Nanobody mutations against the RelE toxin

A phenylalanine near the target's N-terminus offered the starting nanobody two kinds of contact: a ring to pack against and a strand backbone to hydrogen-bond with. The target was the addiction module toxin RelE from unclassified Candidatus Peregrinibacteria, possibly a single domain of it. All structures and effects described here came from a computational model and, however plausible, have not been verified by experiment.

Target sequence: MVIFKFTKYAKRQFLKFENDIQLRITDKLKYLKSHPDIFSILVLMKDSRFTTHRLRVGSYRLILRLNVHKKNYIEFIVVKAGDRREVYK

Starting nanobody: QVQLQESGGGLVQAGGSLRLSCAASGNIDGINVMGWYRQAPGKERELVASINSNGTAKYADSVKGRFTISRDNAKNTVYLQMNSLKPEDTAVYYCAAVQISPDPGGPYGGYLSRYWGQGTQVTVSS

Numbering runs sequentially along each chain, without an antibody scheme. The nanobody's CDR3 met that phenylalanine, target Phe6, and the nearby helices, while CDR1 and CDR2 gathered around target Asn19 and Gln22. Each variant was made from, and compared with, the best design up to that point, called the working design.

1. N32S changed a CDR1 asparagine that lay against target Leu15 and hydrogen-bonded to target Gln22. Predicted binding was stronger, and the mutation entered the working design. Serine gave up the Leu15 contact but kept the hydrogen bond, suggesting that a small polar group was enough here.

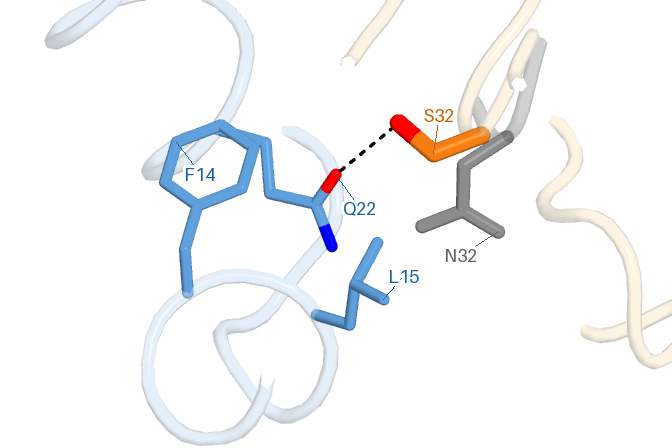
N32S beside target Phe14, Leu15 and Gln22, with the old side chain in gray, the new one in orange and target residues in blue. Only one of the repeated predictions is pictured each time, with dashes for its possible hydrogen bonds; some don't hold up in repeat predictions, and the text doesn't count them.

2. P107R replaced a CDR3 proline that only grazed target Lys8. The result was stronger predicted binding, and Arg107 was carried forward. Arginine also hardly touched the target, but binder Gly106 gained a backbone hydrogen bond to Lys8, and binder Ile100 and Tyr108 reached target Phe14 and Phe6, respectively. Removing the rigid proline may have let the loop settle differently.

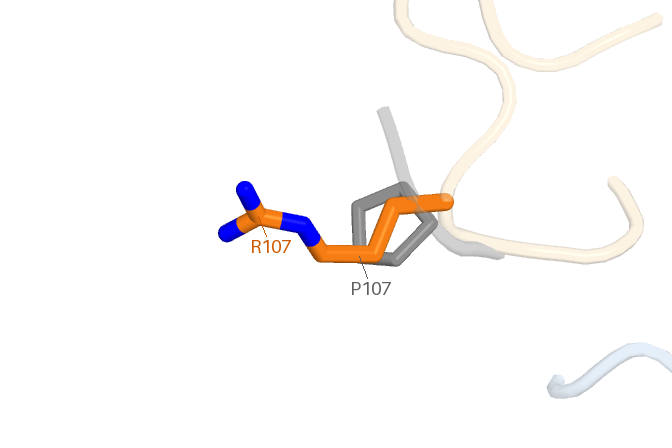
P107R, with no target residue near enough to be drawn.

3. Y108R altered the CDR3 tyrosine resting on target Lys5, Phe6 and Ile77. Predicted binding weakened. Arginine left that patch for target Lys8, and binder Gly109 lost its backbone pairing with Phe6. A positive charge probably suited this lysine-rich stretch poorly.

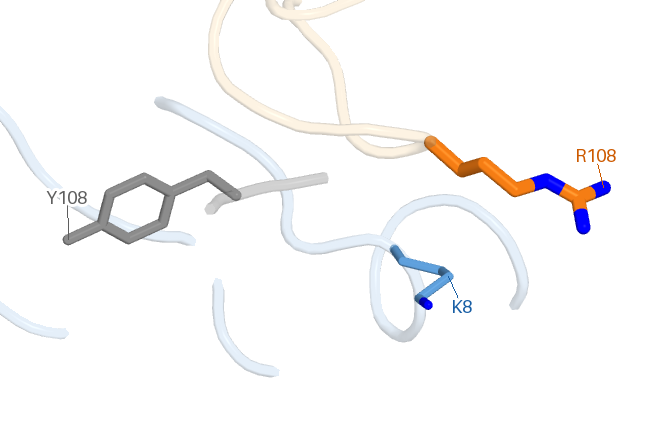
Y108R near target Lys8, with the old binder laid onto the new pose.

4. G110L added a side chain to a CDR3 glycine whose backbone paired with target Phe6. This variant was predicted to bind much more weakly. Leucine kept the pairing and touched target Phe6 and Lys11, but binder Gly106 and Gly109 lost their hydrogen bonds to target Lys8 and Lys11, respectively. Accommodating leucine may have disturbed the neighbouring backbone.

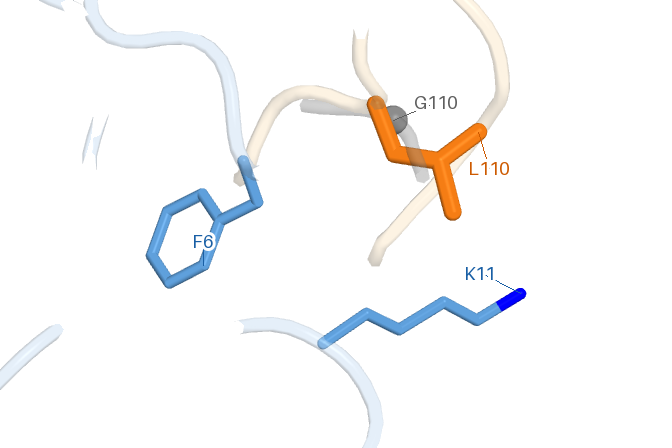
G110L with target Phe6 and Lys11.

5. Y111P replaced a CDR3 tyrosine that lay over target Ile3 and Lys5. Predicted binding became far weaker. Proline merely brushed target Phe4, and binder Arg114 lost its hydrogen bond to target Thr26 and its packing on Asp27. Either the missing tyrosine contacts or proline's restricted backbone could have been responsible.

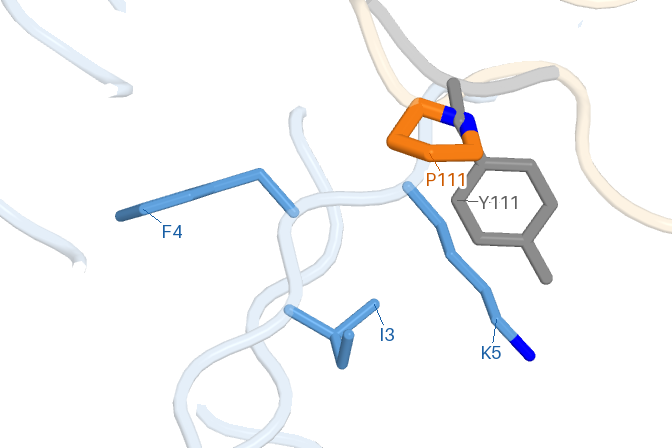
Y111P alongside target Ile3, Phe4 and Lys5.

6. Y108K returned to the binder tyrosine on target Lys5, Phe6 and Ile77. The model predicted weaker binding. Like arginine, lysine moved to target Lys8, and the pairing of binder Gly109 with Phe6 disappeared. The repeated pattern supported the idea that a positive side chain here displaced the loop.

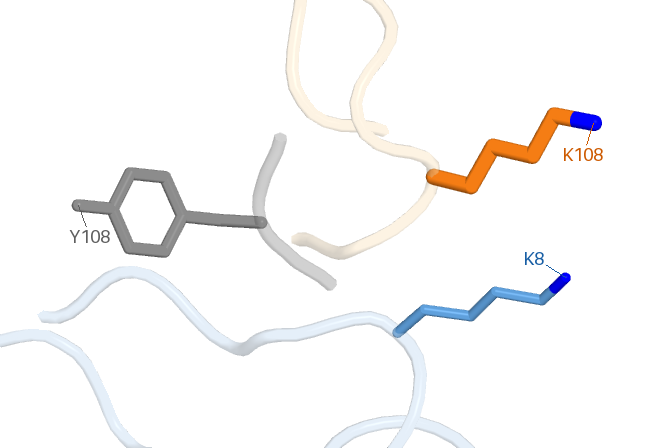
Y108K near target Lys8, with the old binder superimposed on the new pose.

7. G110F put an aromatic ring on the binder glycine paired with target Phe6. Predicted binding was about the same, and glycine stayed. Phenylalanine kept the pairing and spread over target Phe6, Thr7, Lys8 and Lys11, perhaps offsetting contacts lost elsewhere. Bulk alone therefore could not explain the leucine result. One difference was that binder Gly109 retained its hydrogen bond to Lys11.

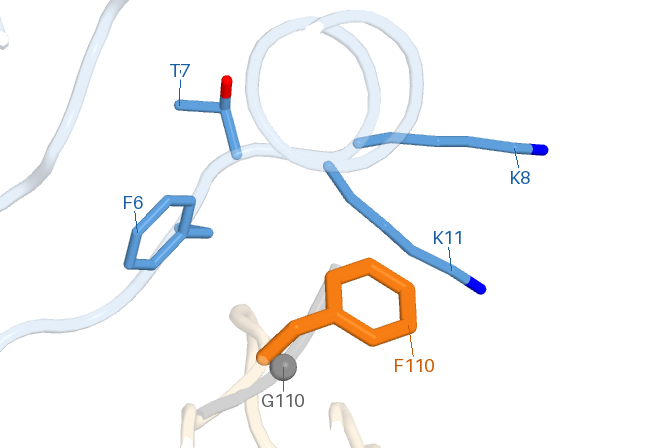
G110F with target Phe6, Thr7, Lys8 and Lys11.

8. V33Q changed the CDR1 valine nestled against target Asn19, Gln22 and Leu23. Weaker predicted binding followed. Glutamine hydrogen-bonded to the Asn19 backbone but no longer packed against Gln22 or Leu23, and binder Gly109 lost its bond to target Lys11. The new polar contact apparently did not make up for valine's compact hydrophobic fit.

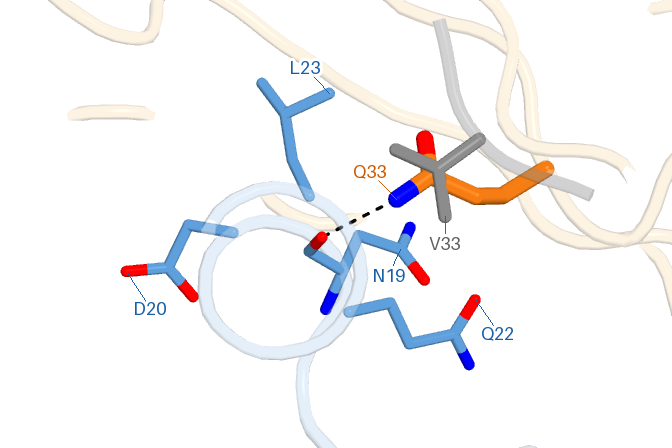
V33Q among target Asn19, Asp20, Gln22 and Leu23.

9. Y111Q revisited the binder tyrosine covering target Ile3 and Lys5. Predicted binding was essentially unchanged, and the mutation was not kept. Glutamine touched Lys5 but not Ile3. The aromatic ring thus seemed dispensable, making backbone restriction the likelier reason for proline's cost.

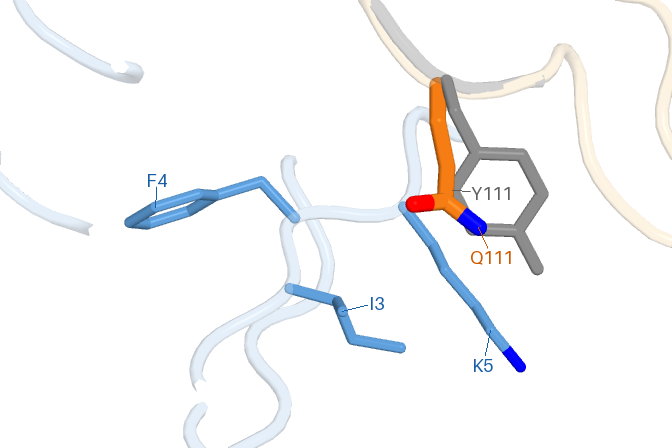
Y111Q alongside target Ile3, Phe4 and Lys5.

10. T56I replaced a CDR2 threonine that made a backbone hydrogen bond with target Asn19. It made no appreciable difference to predicted binding, so threonine remained. Isoleucine preserved the bond and added nothing, as might be expected if the side chain played little part.

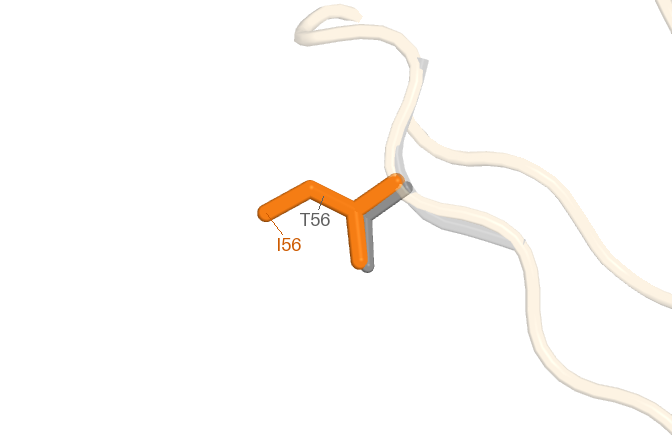
T56I, with no target residue close enough to appear.

11. G109D altered the CDR3 glycine whose backbone bonded to both target Phe6 and Lys11. Predicted binding was much weaker. Aspartate still paired with Phe6 but only packed against Lys11, forming no salt bridge despite the opposite charges, and binder Gly106 lost its bond to target Lys8. This part of the loop may have needed glycine's small size or backbone freedom.

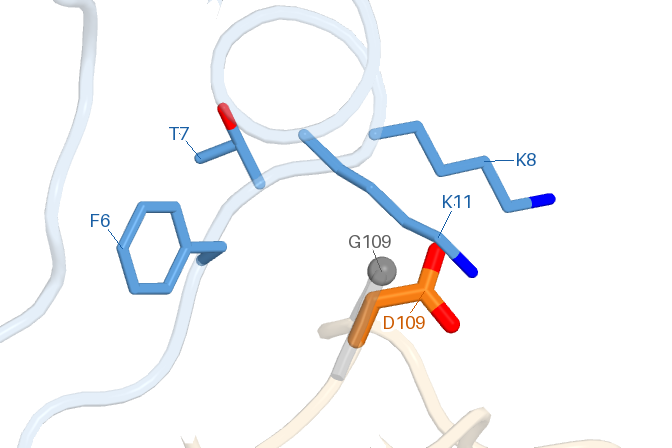
G109D with target Phe6, Thr7, Lys8 and Lys11.

12. V33P again changed the binder valine against target Asn19, Gln22 and Leu23. Predicted binding weakened sharply. Proline reached Asn19 and Gln22, but neither it nor framework Leu47 touched Leu23, and binder Ser32 lost its hydrogen bond to Gln22. As with glutamine, lost packing on Leu23 was a plausible cause, perhaps compounded by a distorted CDR1.

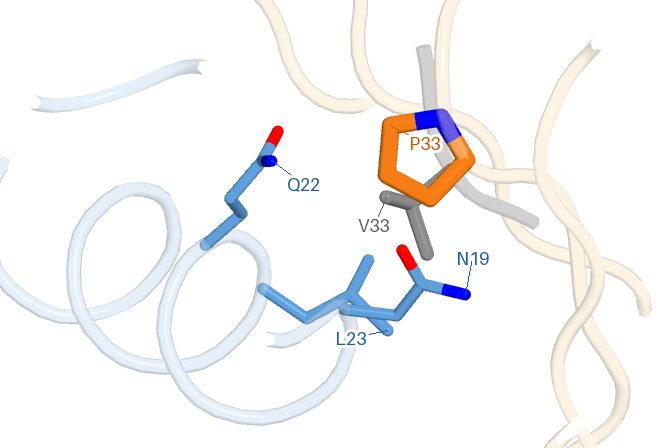
V33P against target Asn19, Gln22 and Leu23.

13. T56R introduced a charge at the CDR2 position with the backbone bond to target Asn19. Predicted binding stayed level, and the working design was left as it was. Arginine kept the bond and formed a salt bridge with target Glu18. Such pairs often gain little at a protein surface, where water competes for both charges.

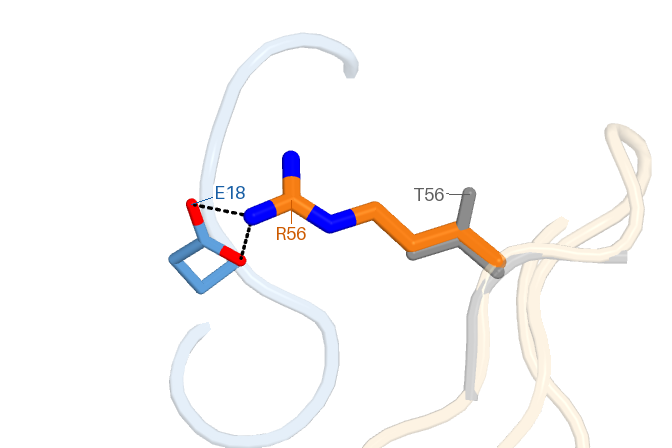
T56R beside target Glu18.

14. I100V shortened the CDR3 isoleucine that contacted target Lys11, Phe14 and Leu15. This variant had stronger predicted binding and became the working design. Valine kept Lys11 and Phe14 but released Leu15. Binder Asp103 gained a salt bridge to target Lys5, while other loop contacts, including the bond from binder Gly106 to target Lys8, disappeared. The smaller residue may have fitted more easily, though these mixed changes gave no clear explanation.

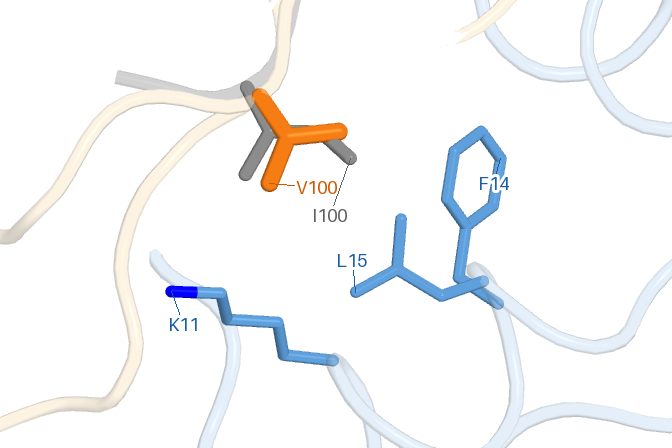
I100V with target Lys11, Phe14 and Leu15.

15. Y108M replaced the binder tyrosine, which now rested on target Lys5 and Ile77. Predicted binding held about steady, and tyrosine was retained. Methionine kept both contacts and added target Thr7, although the salt bridge between binder Asp103 and Lys5 was lost. An uncharged, hydrophobic chain could apparently stand in for the ring.

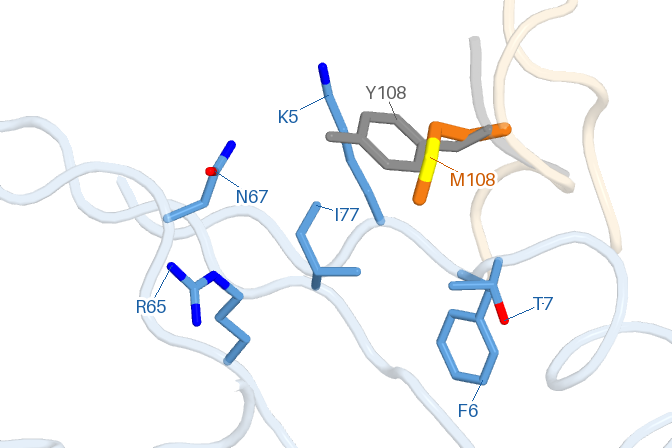
Y108M near target Lys5, Phe6, Thr7, Arg65, Asn67 and Ile77.

16. K58N removed the charge from a CDR2 lysine that formed a salt bridge with target Glu18. Predicted binding was comparable, and lysine stayed. Asparagine hydrogen-bonded to target Asn19 instead. Either that bond compensated or, as T56R had suggested, pairing with Glu18 was worth little.

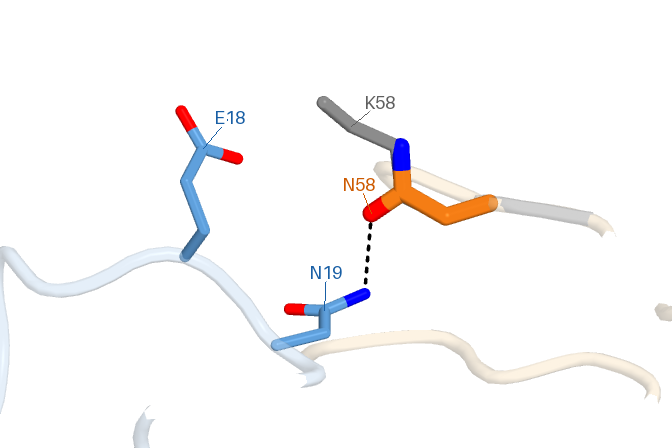
K58N with target Glu18 and Asn19.

17. S50G removed the side chain of a CDR2 serine that packed against and hydrogen-bonded to target Asn19. Binding was predicted to be weaker. Glycine held Asn19 only by a backbone hydrogen bond, and framework Trp116 lost its bond to target Asp27. The serine side chain probably helped seat the nanobody against the helix.

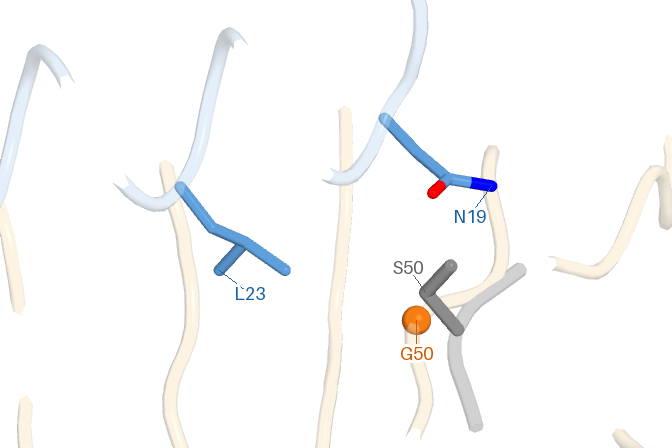
S50G near target Asn19 and Leu23.

18. Y108L placed a branched aliphatic residue where the binder tyrosine touched target Lys5 and Ile77. Predicted binding showed no clear change, and the mutation was not adopted. Leucine touched only Lys5, and the salt bridge from binder Asp103 was again lost. With methionine, this suggested that an uncharged side chain on Lys5 mattered more than aromaticity or reaching Ile77.

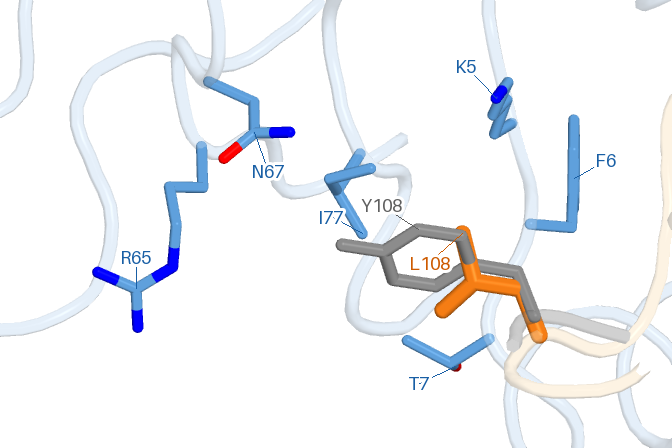
Y108L near target Lys5, Phe6, Thr7, Arg65, Asn67 and Ile77.

The best design overall was variant 14, which combined N32S, P107R and I100V. Its predicted binding was far stronger than that of the starting nanobody, and its interface was modelled with confidence.

Final nanobody: QVQLQESGGGLVQAGGSLRLSCAASGNIDGISVMGWYRQAPGKERELVASINSNGTAKYADSVKGRFTISRDNAKNTVYLQMNSLKPEDTAVYYCAAVQVSPDPGGRYGGYLSRYWGQGTQVTVSS

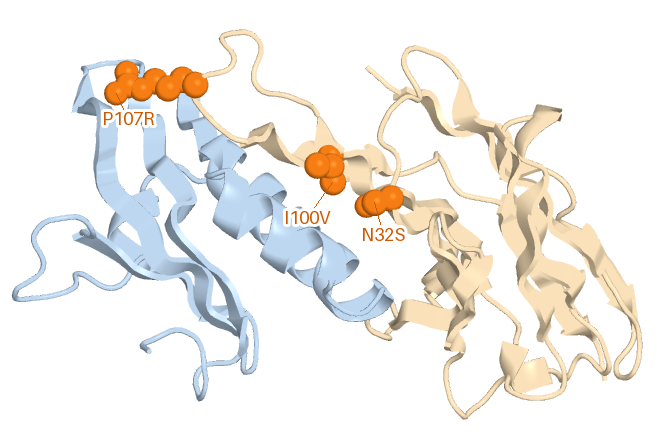
The final complex, with the target in pale blue, the binder in pale orange and side chains that differ from the start as orange spheres.

Along the target's first strand, the predictions favored backbone pairing with Phe6 through binder Gly109 and Gly110, together with the hydrogen bond from Gly109 to target Lys11, which was lost only in variants predicted to bind more weakly. Binder position 108 suited an uncharged tyrosine, methionine or leucine against target Lys5. Arginine was preferred to proline at 107, probably through the loop's shape.

On the helices, the predictions favored compact side chains: binder Val33 against target Leu23, Val100 against target Phe14, and Ser32 and Ser50 hydrogen-bonded to target Gln22 and Asn19, respectively. Binder Val98, Leu112 and Arg114 also carried the modelled interface, all meeting target Thr26, but were never varied. Binder positions 56 and 58 tolerated the changes tried, and an extra salt bridge to target Glu18 brought no predicted gain.

The binder changes that the predictions disfavored were a positive charge at 108, proline at 33 or 111, glutamine at 33, glycine at 50, aspartate at 109, and leucine at 110, although phenylalanine was tolerated there.